Student: The binder covers a mostly helical surface, with an adjoining loop, on a DUF4351 domain-containing protein from Oscillatoriophycideae. It is an antibody Fv, numbered sequentially along each chain.

Target: MQITTSWMRQGIEQGIEQGIEQGIERGIERGIERGIEREKTLILRQLKRKLGEINPALETQIMELSIDDVEALGEALFDFSAVEDLINWLNTLTA

Starting design: VH: QVQLQESGPGLVKPSQTLSLTCSFSGFSFTKSFEGIGWIRQPSGKGLEWLAHIFSAGSIDYNPSLKSRLTISKDTSKNQVSLKITSVTAADTAVYFCARGSLVNPNEDSWGQGTLVTVSS VL: DIQMTQSTSSLSASVGDRVTITCRASQSVNNYLNWYQQKPGKAVKLLIYWASSLASGVPSRFSGSGSGTDYTLTISSLQQEDFATYFCQQGYITPYTFGQGTKLEIK

Structure prediction before any mutation:
Amino acid sequence: MQITTSWMRQGIEQGIEQGIEQGIERGIERGIERGIEREKTLILRQLKRKLGEINPALETQIMELSIDDVEALGEALFDFSAVEDLINWLNTLTA
Amino acid sequence: QVQLQESGPGLVKPSQTLSLTCSFSGFSFTKSFEGIGWIRQPSGKGLEWLAHIFSAGSIDYNPSLKSRLTISKDTSKNQVSLKITSVTAADTAVYFCARGSLVNPNEDSWGQGTLVTVSS
Amino acid sequence: DIQMTQSTSSLSASVGDRVTITCRASQSVNNYLNWYQQKPGKAVKLLIYWASSLASGVPSRFSGSGSGTDYTLTISSLQQEDFATYFCQQGYITPYTFGQGTKLEIK
């Protein structure tokens, strides 16, 4: 049998509200991170479809770039014909 | 002028931990795709890649040695360090640190190497 | 692990000779293939990257070729300073592995 008082009920309600607010904030943060990761993964898949296999270390370092740089890469890939074009383009980012 | 210089103990007893430091100058180790790693060469033998750390912080280890290796960087000191635990005579080698880039070959540079002997 | 095999461990040649050093990978390395030069008392030097691209400051007598599993370093007219040990290295999949080296000696 659960016994609740007005003070206990108020404490439970505040705890649920705080838990929901924190859960929503964490969910938005994780959703943004997953969206960025998914977009980078798609662009990387498009690169591999156009150029063939690329070095896994290079893939990992591309995933560490800012989303803006990866999106720019997604636009530039239409001009690539070989992995050397990718490497040369990425080198311009390290200036 | 880019330079890398290895420093280490010279002589280490079996079962101890080997600590190596790569001190570098002429670059800040901040460029994307840039890495610093360790390669060793036993006397009269080939080169064996051990580990490297990228400027962004990700690390790759040689899987055959991973349980014994720790690589780290201290960018404020311009240093990259390697530790090898539980050494044996098989760890006797010249140890090199080297800078490289996945995208800019002009950033390839090696130190002169430092000899480490594991002996009782 | 990808094994890199240099079938010749030592090669004798004279100044002016054309020298070819070969390197075979146990599986395709997709042109992630470097050639290095090692001399006693000197820092290791990158000669060729991406199978066939010449590193900055490397003389044009050095060239690289090949694809897939089979790669070649060529020195078109050997010079006195070219006597050294040459290593191929794959940079495709960890652990990055080296050939055992080819020592180029004066005949």
């Amino acid at each position: 049998m659960q016994i609740t008082t007005s003070w206990m009920r108020q404490g439970i309600e505040q705890g649920i509200e705080q838990g929901i607010e924190q859960g929503i904030e964490r969910g938005i943060e994780r959703g943004i991170e997953r969206g960025i990761e998914r977009e980078k993964t798609l662009i990387l898949r498009q690169l591999k479809r156009k150029l063939g296999e690329i070095n896994p270390a290079l893939e990992t370092q591309i995933m560490e770039l800012s989303i803006d740089d990866v999106e720019a890469l997604g636009e530039a890939l239409f001009d690539f014909s070989a992995v050397e074009d990718l490497i040369n383009w990425l080198n311009t980012l390290t200036a | 002028q880019v330079q890398l210089q290895e420093s280490g103990p010279g002589l280490v007893k079996p079962s101890q931990t080997l600590s190596l430091t790569c001190s570098f100058s002429g670059f800040s180790f901040t460029k994307s795709f840039e890495g610093i790693g360790w390669i060793r060469q036993p006397s009269g033998k080939g080169l064996e890649w051990l580990a490297h750390i990228f400027s962004a912080g990700s690390i790759d280890y040689n899987p055959s040695l991973k349980s014994r290796l720790t690589i780290s960087k201290d960018t404020s000191k311009n240093q990259v360090s390697l530790k090898i635990t539980s050494v044996t005579a098989a760890d006797t080698a010249v140890y090199f640190c080297a800078r490289g880039s996945l995208v800019n070959p002009n950033e390839d540079s090696w130190g002169q190497g430092t000899l480490v002997t594991v002996s009782s | 692990d990808i094994q890199m095999t240099q079938s010749t461990s030592s090669l004798s040649a004279s100044v002016g000779d054309r020298v070819t050093i070969t390197c075979r990978a146990s599986q395709s390395v997709n042109n992630y293939l470097n050639w290095y030069q090692q001399k006693p008392g000197k820092a290791v030097k990158l000669l060729i990257y991406w199978a066939s691209s010449l590193a900055s400051g490397v003389p044009s007598r050095f060239s690289g070729s090949g694809s897939g599993t089979d790669y070649t370093l060529t020195i078109s007219s050997l010079q006195q300073e070219d006597f050294a040990t040459y290593f191929c290295q794959q940079g495709y999949i960890t652990p990055y592995t080296f050939g055992q080296g080819t020592k180029l000696e004066i005949k």

How do they meet?

Tutor: All structures and outcomes here are computed, not measured. Heavy F33, L102 and V103 lie against the target's helices, around L58 and L90, while heavy F54 and S58 meet target Q61. Light N30, Y32, G91 and Y92 face the target loop from E53 to N55.

Student: Were the binder to carry light Y92L, how would it fare?

Tutor: Likely worse than the start. This CDR-L3 tyrosine hydrogen-bonds to target E53 and rests against N55. Leucine cannot be placed reliably, but it offers neither a ring nor a polar group, which may explain the drop.

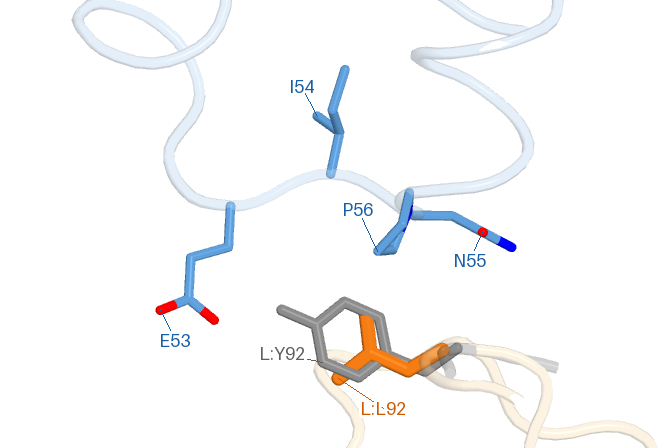
Light Y92L is overlaid near target E53 to P56, with the old side chain gray, the new one orange and target residues blue. Each close-up shows one of several predicted models, with close polar atoms joined by dashes; a bond that most other predictions lack is treated as absent in the text.

Student: Is the heavy F54Y candidate worse at binding than the working design?

Tutor: Yes, it is predicted to be worse. In CDR-H2, phenylalanine leans on target Q61. The added hydroxyl may be hard to accommodate, though the tyrosine's position is uncertain.

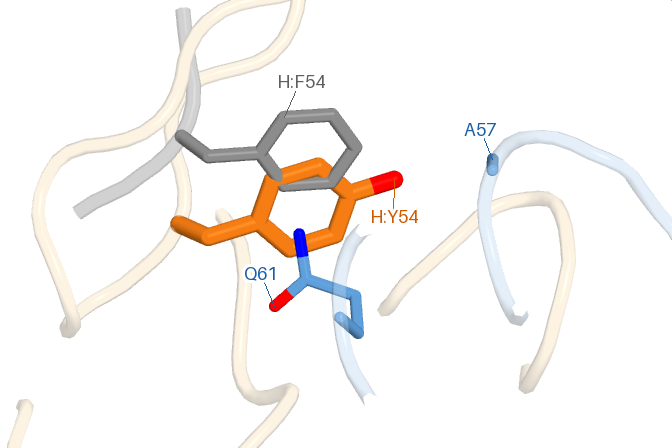
Heavy F54Y is shown beside target A57 and Q61.

Student: Would you expect heavy F33Y to help the binder engage?

Tutor: No, I expect it to hinder engagement. This CDR-H1 ring sits among target L58, Q61, I62, L65 and L90. The variant has no dependable geometry, but burying a hydroxyl in such greasy surroundings is plausibly costly.

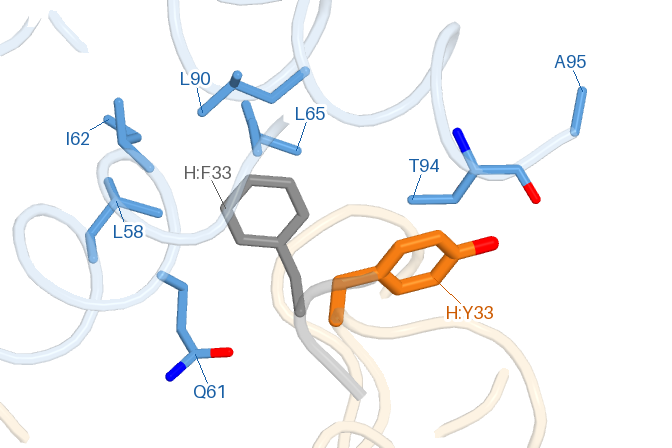
Heavy F33Y is overlaid among target L58, Q61, I62, L65 and L90.

Student: Can I order heavy N104H with light G91E without worrying about losing binding?

Tutor: No, predicted binding drops. Heavy N104 hydrogen-bonds to target N91, and the backbone of light G91 to target N55. Both replacements are bulkier, but neither is placed with confidence, and either could be responsible.

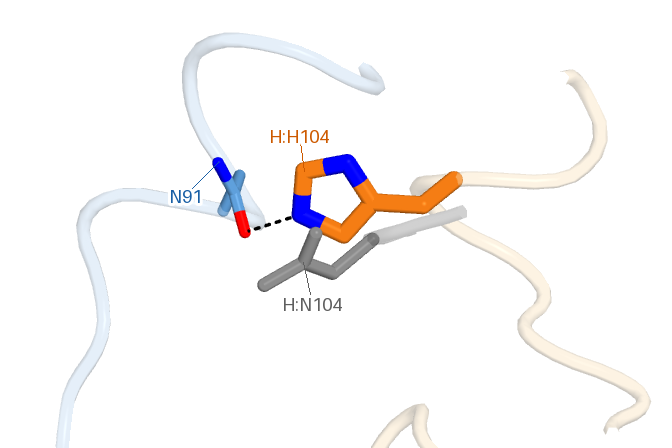
Heavy N104H is shown beside target N91.

Student: What happens to binding with light Y92F?

Tutor: It is predicted to go down. Phenylalanine keeps the ring but lacks the hydroxyl. Its placement is unresolved, so I can only infer that it gives up the bond to target E53 and offers nothing in exchange.

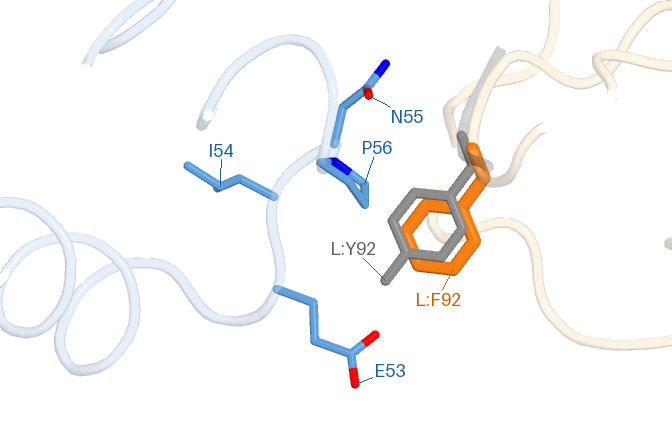
Light Y92F is overlaid near target E53, I54, N55 and P56.

Student: How would a candidate with heavy F33Q fare?

Tutor: Likely worse, so the start remains the working design. Where glutamine settles is unclear, but a flexible polar chain is probably a poor substitute for a ring among the target's leucines and I62.

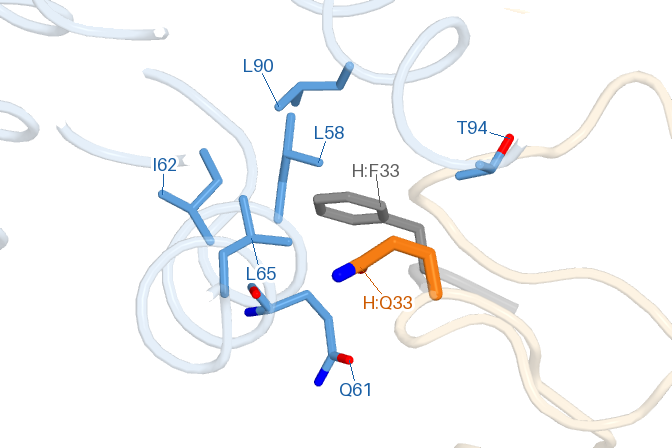
Heavy F33Q is overlaid among target L58, Q61, I62, L65 and L90.

Student: Does pairing heavy S58T with light G91S make binding worse?

Tutor: No, it is predicted to be better, and both mutations enter the working design. Heavy T58 keeps serine's hydrogen bond to target Q61, and light S91 keeps the backbone bond to target N55. These unchanged contacts do not explain the gain, and neither mutation can be credited alone.

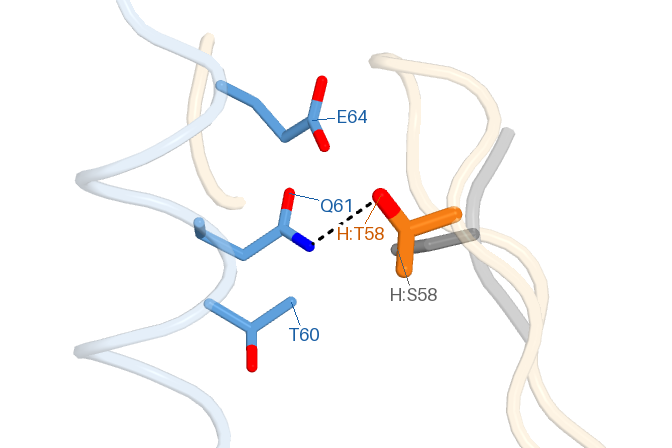
Heavy S58T is shown with target T60, Q61 and E64.

Student: Would you expect heavy S32P to help?

Tutor: Yes, it should help, and it is carried forward. Serine in CDR-H1 only grazes target L65 and A95, whereas proline nestles against L65 and T94. Its ring supplies nonpolar surface and may also steady the loop beside heavy F33.

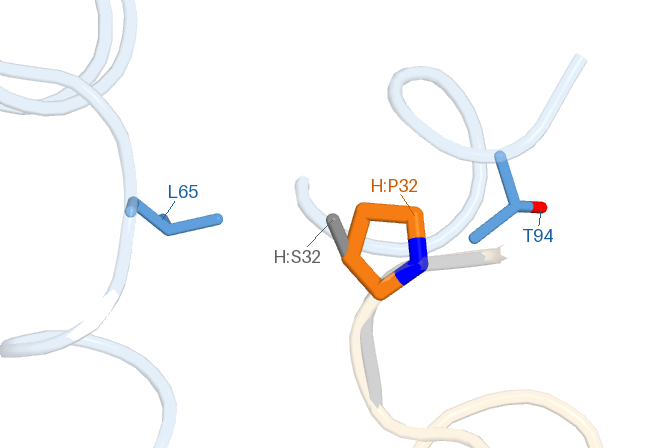
Heavy S32P is shown with target L65 and T94.

Student: Can I introduce heavy F54A without losing binding?

Tutor: No, predicted binding drops steeply. Alanine scarcely reaches target Q61, which the ring covers, and heavy V103 also loses contact with target I87. Removing the ring seems to loosen the fit beyond its own site.

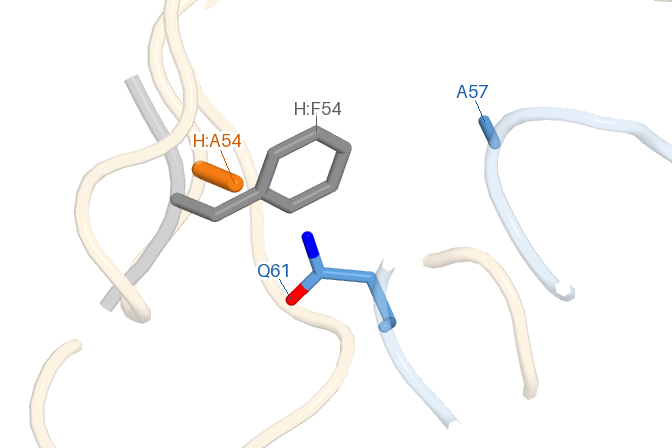
Heavy F54A is shown beside target A57 and Q61.

Student: What happens with heavy F54Q?

Tutor: Computed binding goes far down. Glutamine could in principle hydrogen-bond to target Q61, but no reliable arrangement emerges. The flat, nonpolar face of phenylalanine appears to suit this spot better.

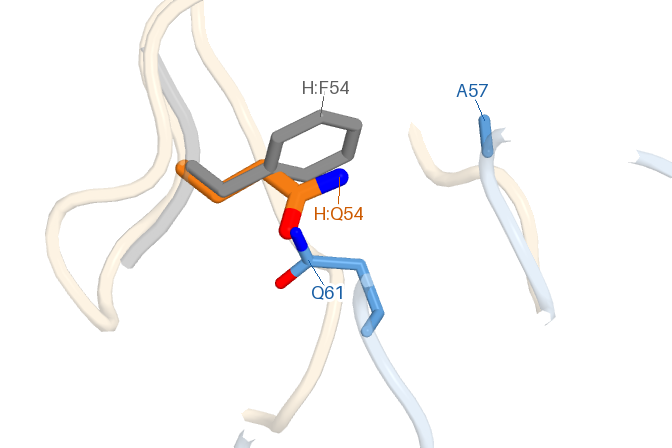
Heavy F54Q is overlaid beside target A57 and Q61.

Student: Were the binder to carry light Y92W, how would it compare?

Tutor: Likely better, and the working design takes it. Tyrosine at this stage hydrogen-bonds to target E53 and touches N55 and P56. Tryptophan gives up that bond but lies along E53, I54, N55 and P56, while its backbone hydrogen-bonds to N55. Broader coverage of the loop probably more than repays the loss.

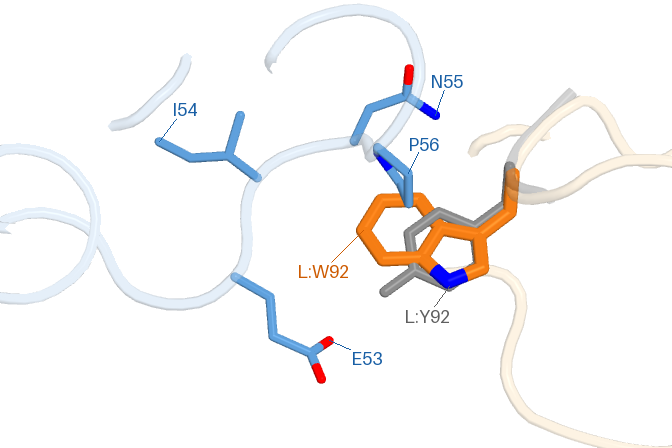
Light Y92W is shown with target E53, I54, N55 and P56.

Student: Is a candidate with heavy P32A and heavy V103L worse at binding?

Tutor: Yes, far worse in the prediction. Alanine only brushes target T94, where proline sits snugly. In CDR-H3, leucine keeps valine's contacts with target L90 and N91 but loses I87. A hydrogen bond gained between heavy N104 and target N91 does not make up the difference, and the two mutations' effects cannot be separated.

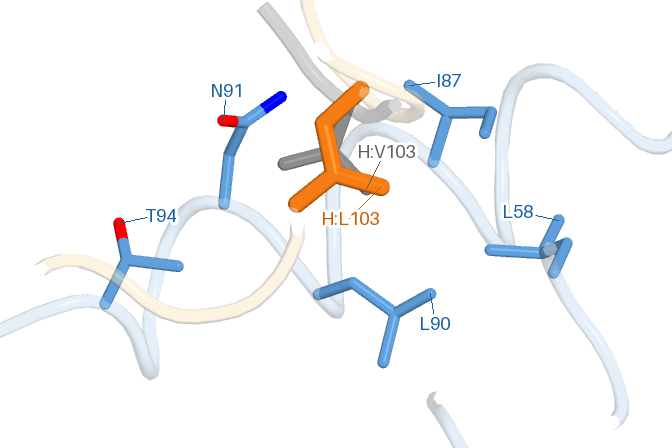
Heavy V103L is shown among target L58, I87, L90, N91 and T94.

Student: Would you expect heavy L102T together with light W92Y to aid engagement?

Tutor: No, I expect them to hinder it severely. Heavy L102 lies against target A57, L58 and Q61, and threonine is shorter and more polar. Tyrosine undoes the favorable tryptophan mutation. Neither new residue has a trustworthy position, so threonine's share of the loss is unknown.

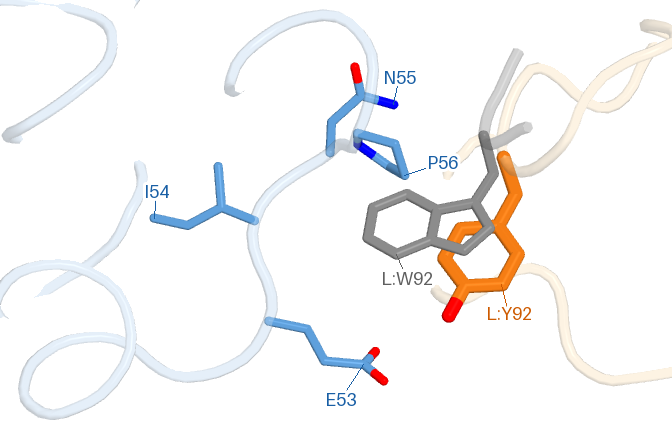
Light W92Y is overlaid near target E53, I54, N55 and P56.

Student: Can I order heavy P32L and count on keeping binding?

Tutor: No, modelled binding falls sharply. Leucine contacts target L93 and A95 instead of T94, and heavy A56 loses its contact with target E64. Being nonpolar is evidently not enough here; proline's compact shape or constrained backbone may be what counts.

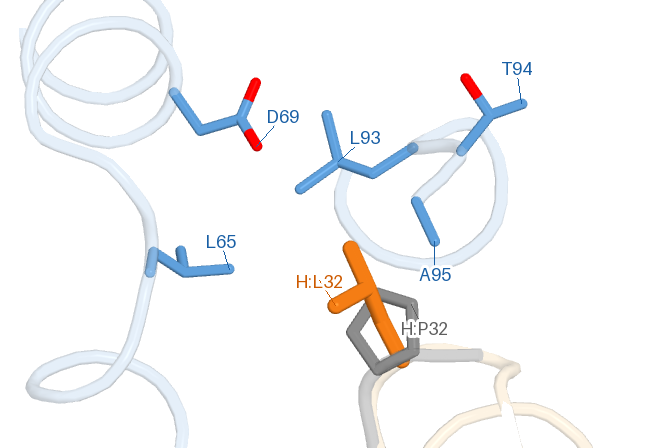
Heavy P32L is shown with target L65, D69, L93, T94 and A95.

Student: What happens to binding with heavy T58R plus heavy L102W?

Tutor: It is predicted to plunge. Arginine touches target Q61 without threonine's hydrogen bond, and tryptophan leaves leucine's place on target A57, L58 and Q61 to skim N55. Heavy K31, P32 and F33 gain contacts with target N91, but heavy A56 loses target E64, and heavy V103 loses target I87 and L90. The combined bulk seems to shift the binder across the surface.

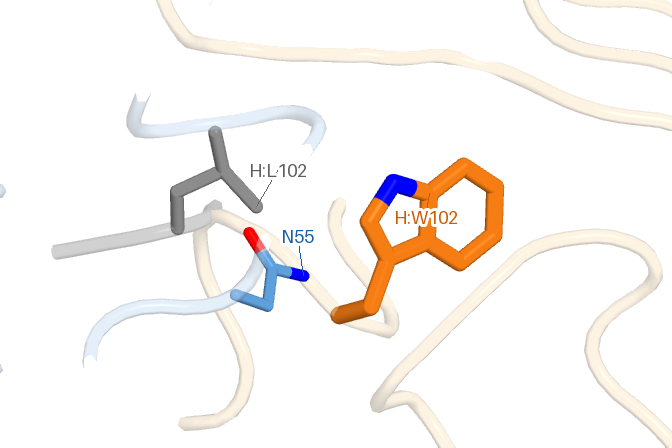
Heavy L102W is shown near target N55, with the old binder laid onto the new pose.

Student: How would the binder fare with heavy G35Y?

Tutor: Likely better, and the mutation joins the working design. Neither glycine nor tyrosine at this CDR-H1 position keeps a consistent contact with the target, so contacts do not explain the result. Tyrosine might support the binding loops from within the antibody, but that is conjecture.

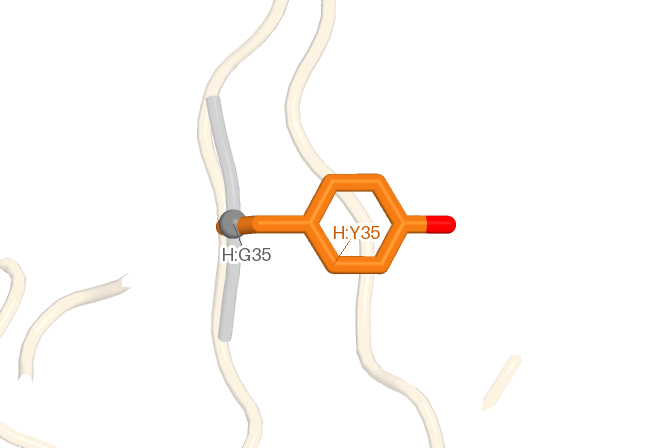
Heavy G35Y is shown with no target residue close enough to draw.

Student: Is the candidate with heavy P32M and light Y32S a worse binder?

Tutor: Yes, it is computed to be much worse. Methionine trades target T94 for E64, L65, L93 and A95, with a backbone bond to L93, and heavy T30 gains one to target A95. Light S32 hydrogen-bonds to target N55 where the ring otherwise rests. Meanwhile heavy K31, heavy A56 and light W92 lose target T94, E64 and E53, respectively. New contacts apparently need not repay those they displace, though neither mutation can be singled out.

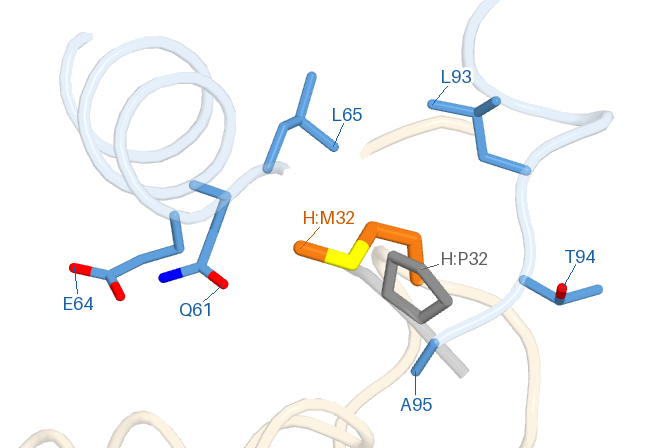
Heavy P32M is shown among target Q61, E64, L65, L93, T94 and A95.

Student: Would you expect heavy V103G to help engagement?

Tutor: No, I expect it to hinder engagement greatly. Glycine makes a backbone hydrogen bond to target N91 but has no side chain to fill valine's place against I87, L90 and N91. Heavy P32 also loses target T94, heavy T58 its bond to target Q61, and light W92 its contact with target P56. This suggests that valine helps seat the whole interface.

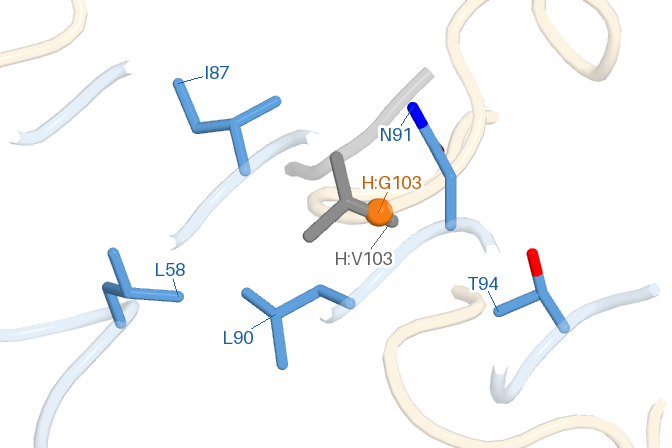
Heavy V103G is shown among target L58, I87, L90, N91 and T94.

Student: Which design comes out best overall?

Tutor: The one carrying heavy S32P, G35Y and S58T with light G91S and Y92W. It is predicted to bind far better than the start, and its interface is modelled with confidence.

Final design: VH: QVQLQESGPGLVKPSQTLSLTCSFSGFSFTKPFEYIGWIRQPSGKGLEWLAHIFSAGTIDYNPSLKSRLTISKDTSKNQVSLKITSVTAADTAVYFCARGSLVNPNEDSWGQGTLVTVSS VL: DIQMTQSTSSLSASVGDRVTITCRASQSVNNYLNWYQQKPGKAVKLLIYWASSLASGVPSRFSGSGSGTDYTLTISSLQQEDFATYFCQQSWITPYTFGQGTKLEIK

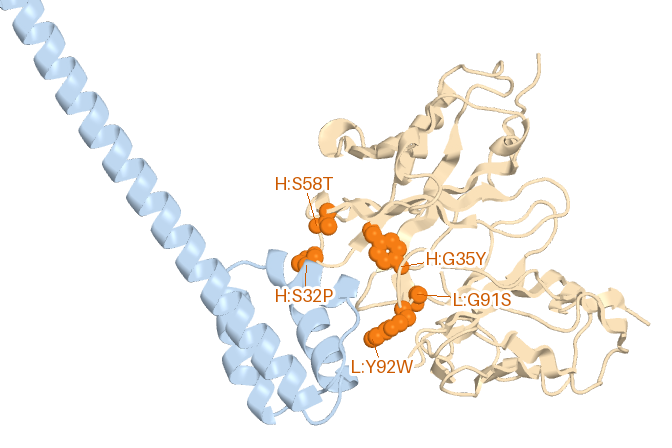
The whole final complex is shown with the target pale blue, the binder pale orange and side chains that differ from the start as orange spheres.

Student: So what does this target want from a binder?

Tutor: On the helices, the predictions favor closely fitted nonpolar side chains: phenylalanine at heavy 33 among target L58, I62, L65 and L90, another at heavy 54 against target Q61, and valine at heavy 103 against target I87 and L90. They favor proline at heavy 32, beside target T94. Heavy L102 also belongs to this patch, although its replacements appear only alongside other mutations.

Along target E53 to P56, they favor the broad ring of tryptophan at light 92. Heavy T58 and light S91 are favored as a pair that preserves hydrogen bonds to target Q61 and N55, and heavy Y35 is favored without any lasting target contact.

They argue against adding polarity at heavy 33 or 54, stripping the side chain at heavy 54 or 103, replacing heavy P32 with leucine, and using leucine or phenylalanine at light 92. They also advise caution when a mutation gains local contacts while established ones disappear elsewhere.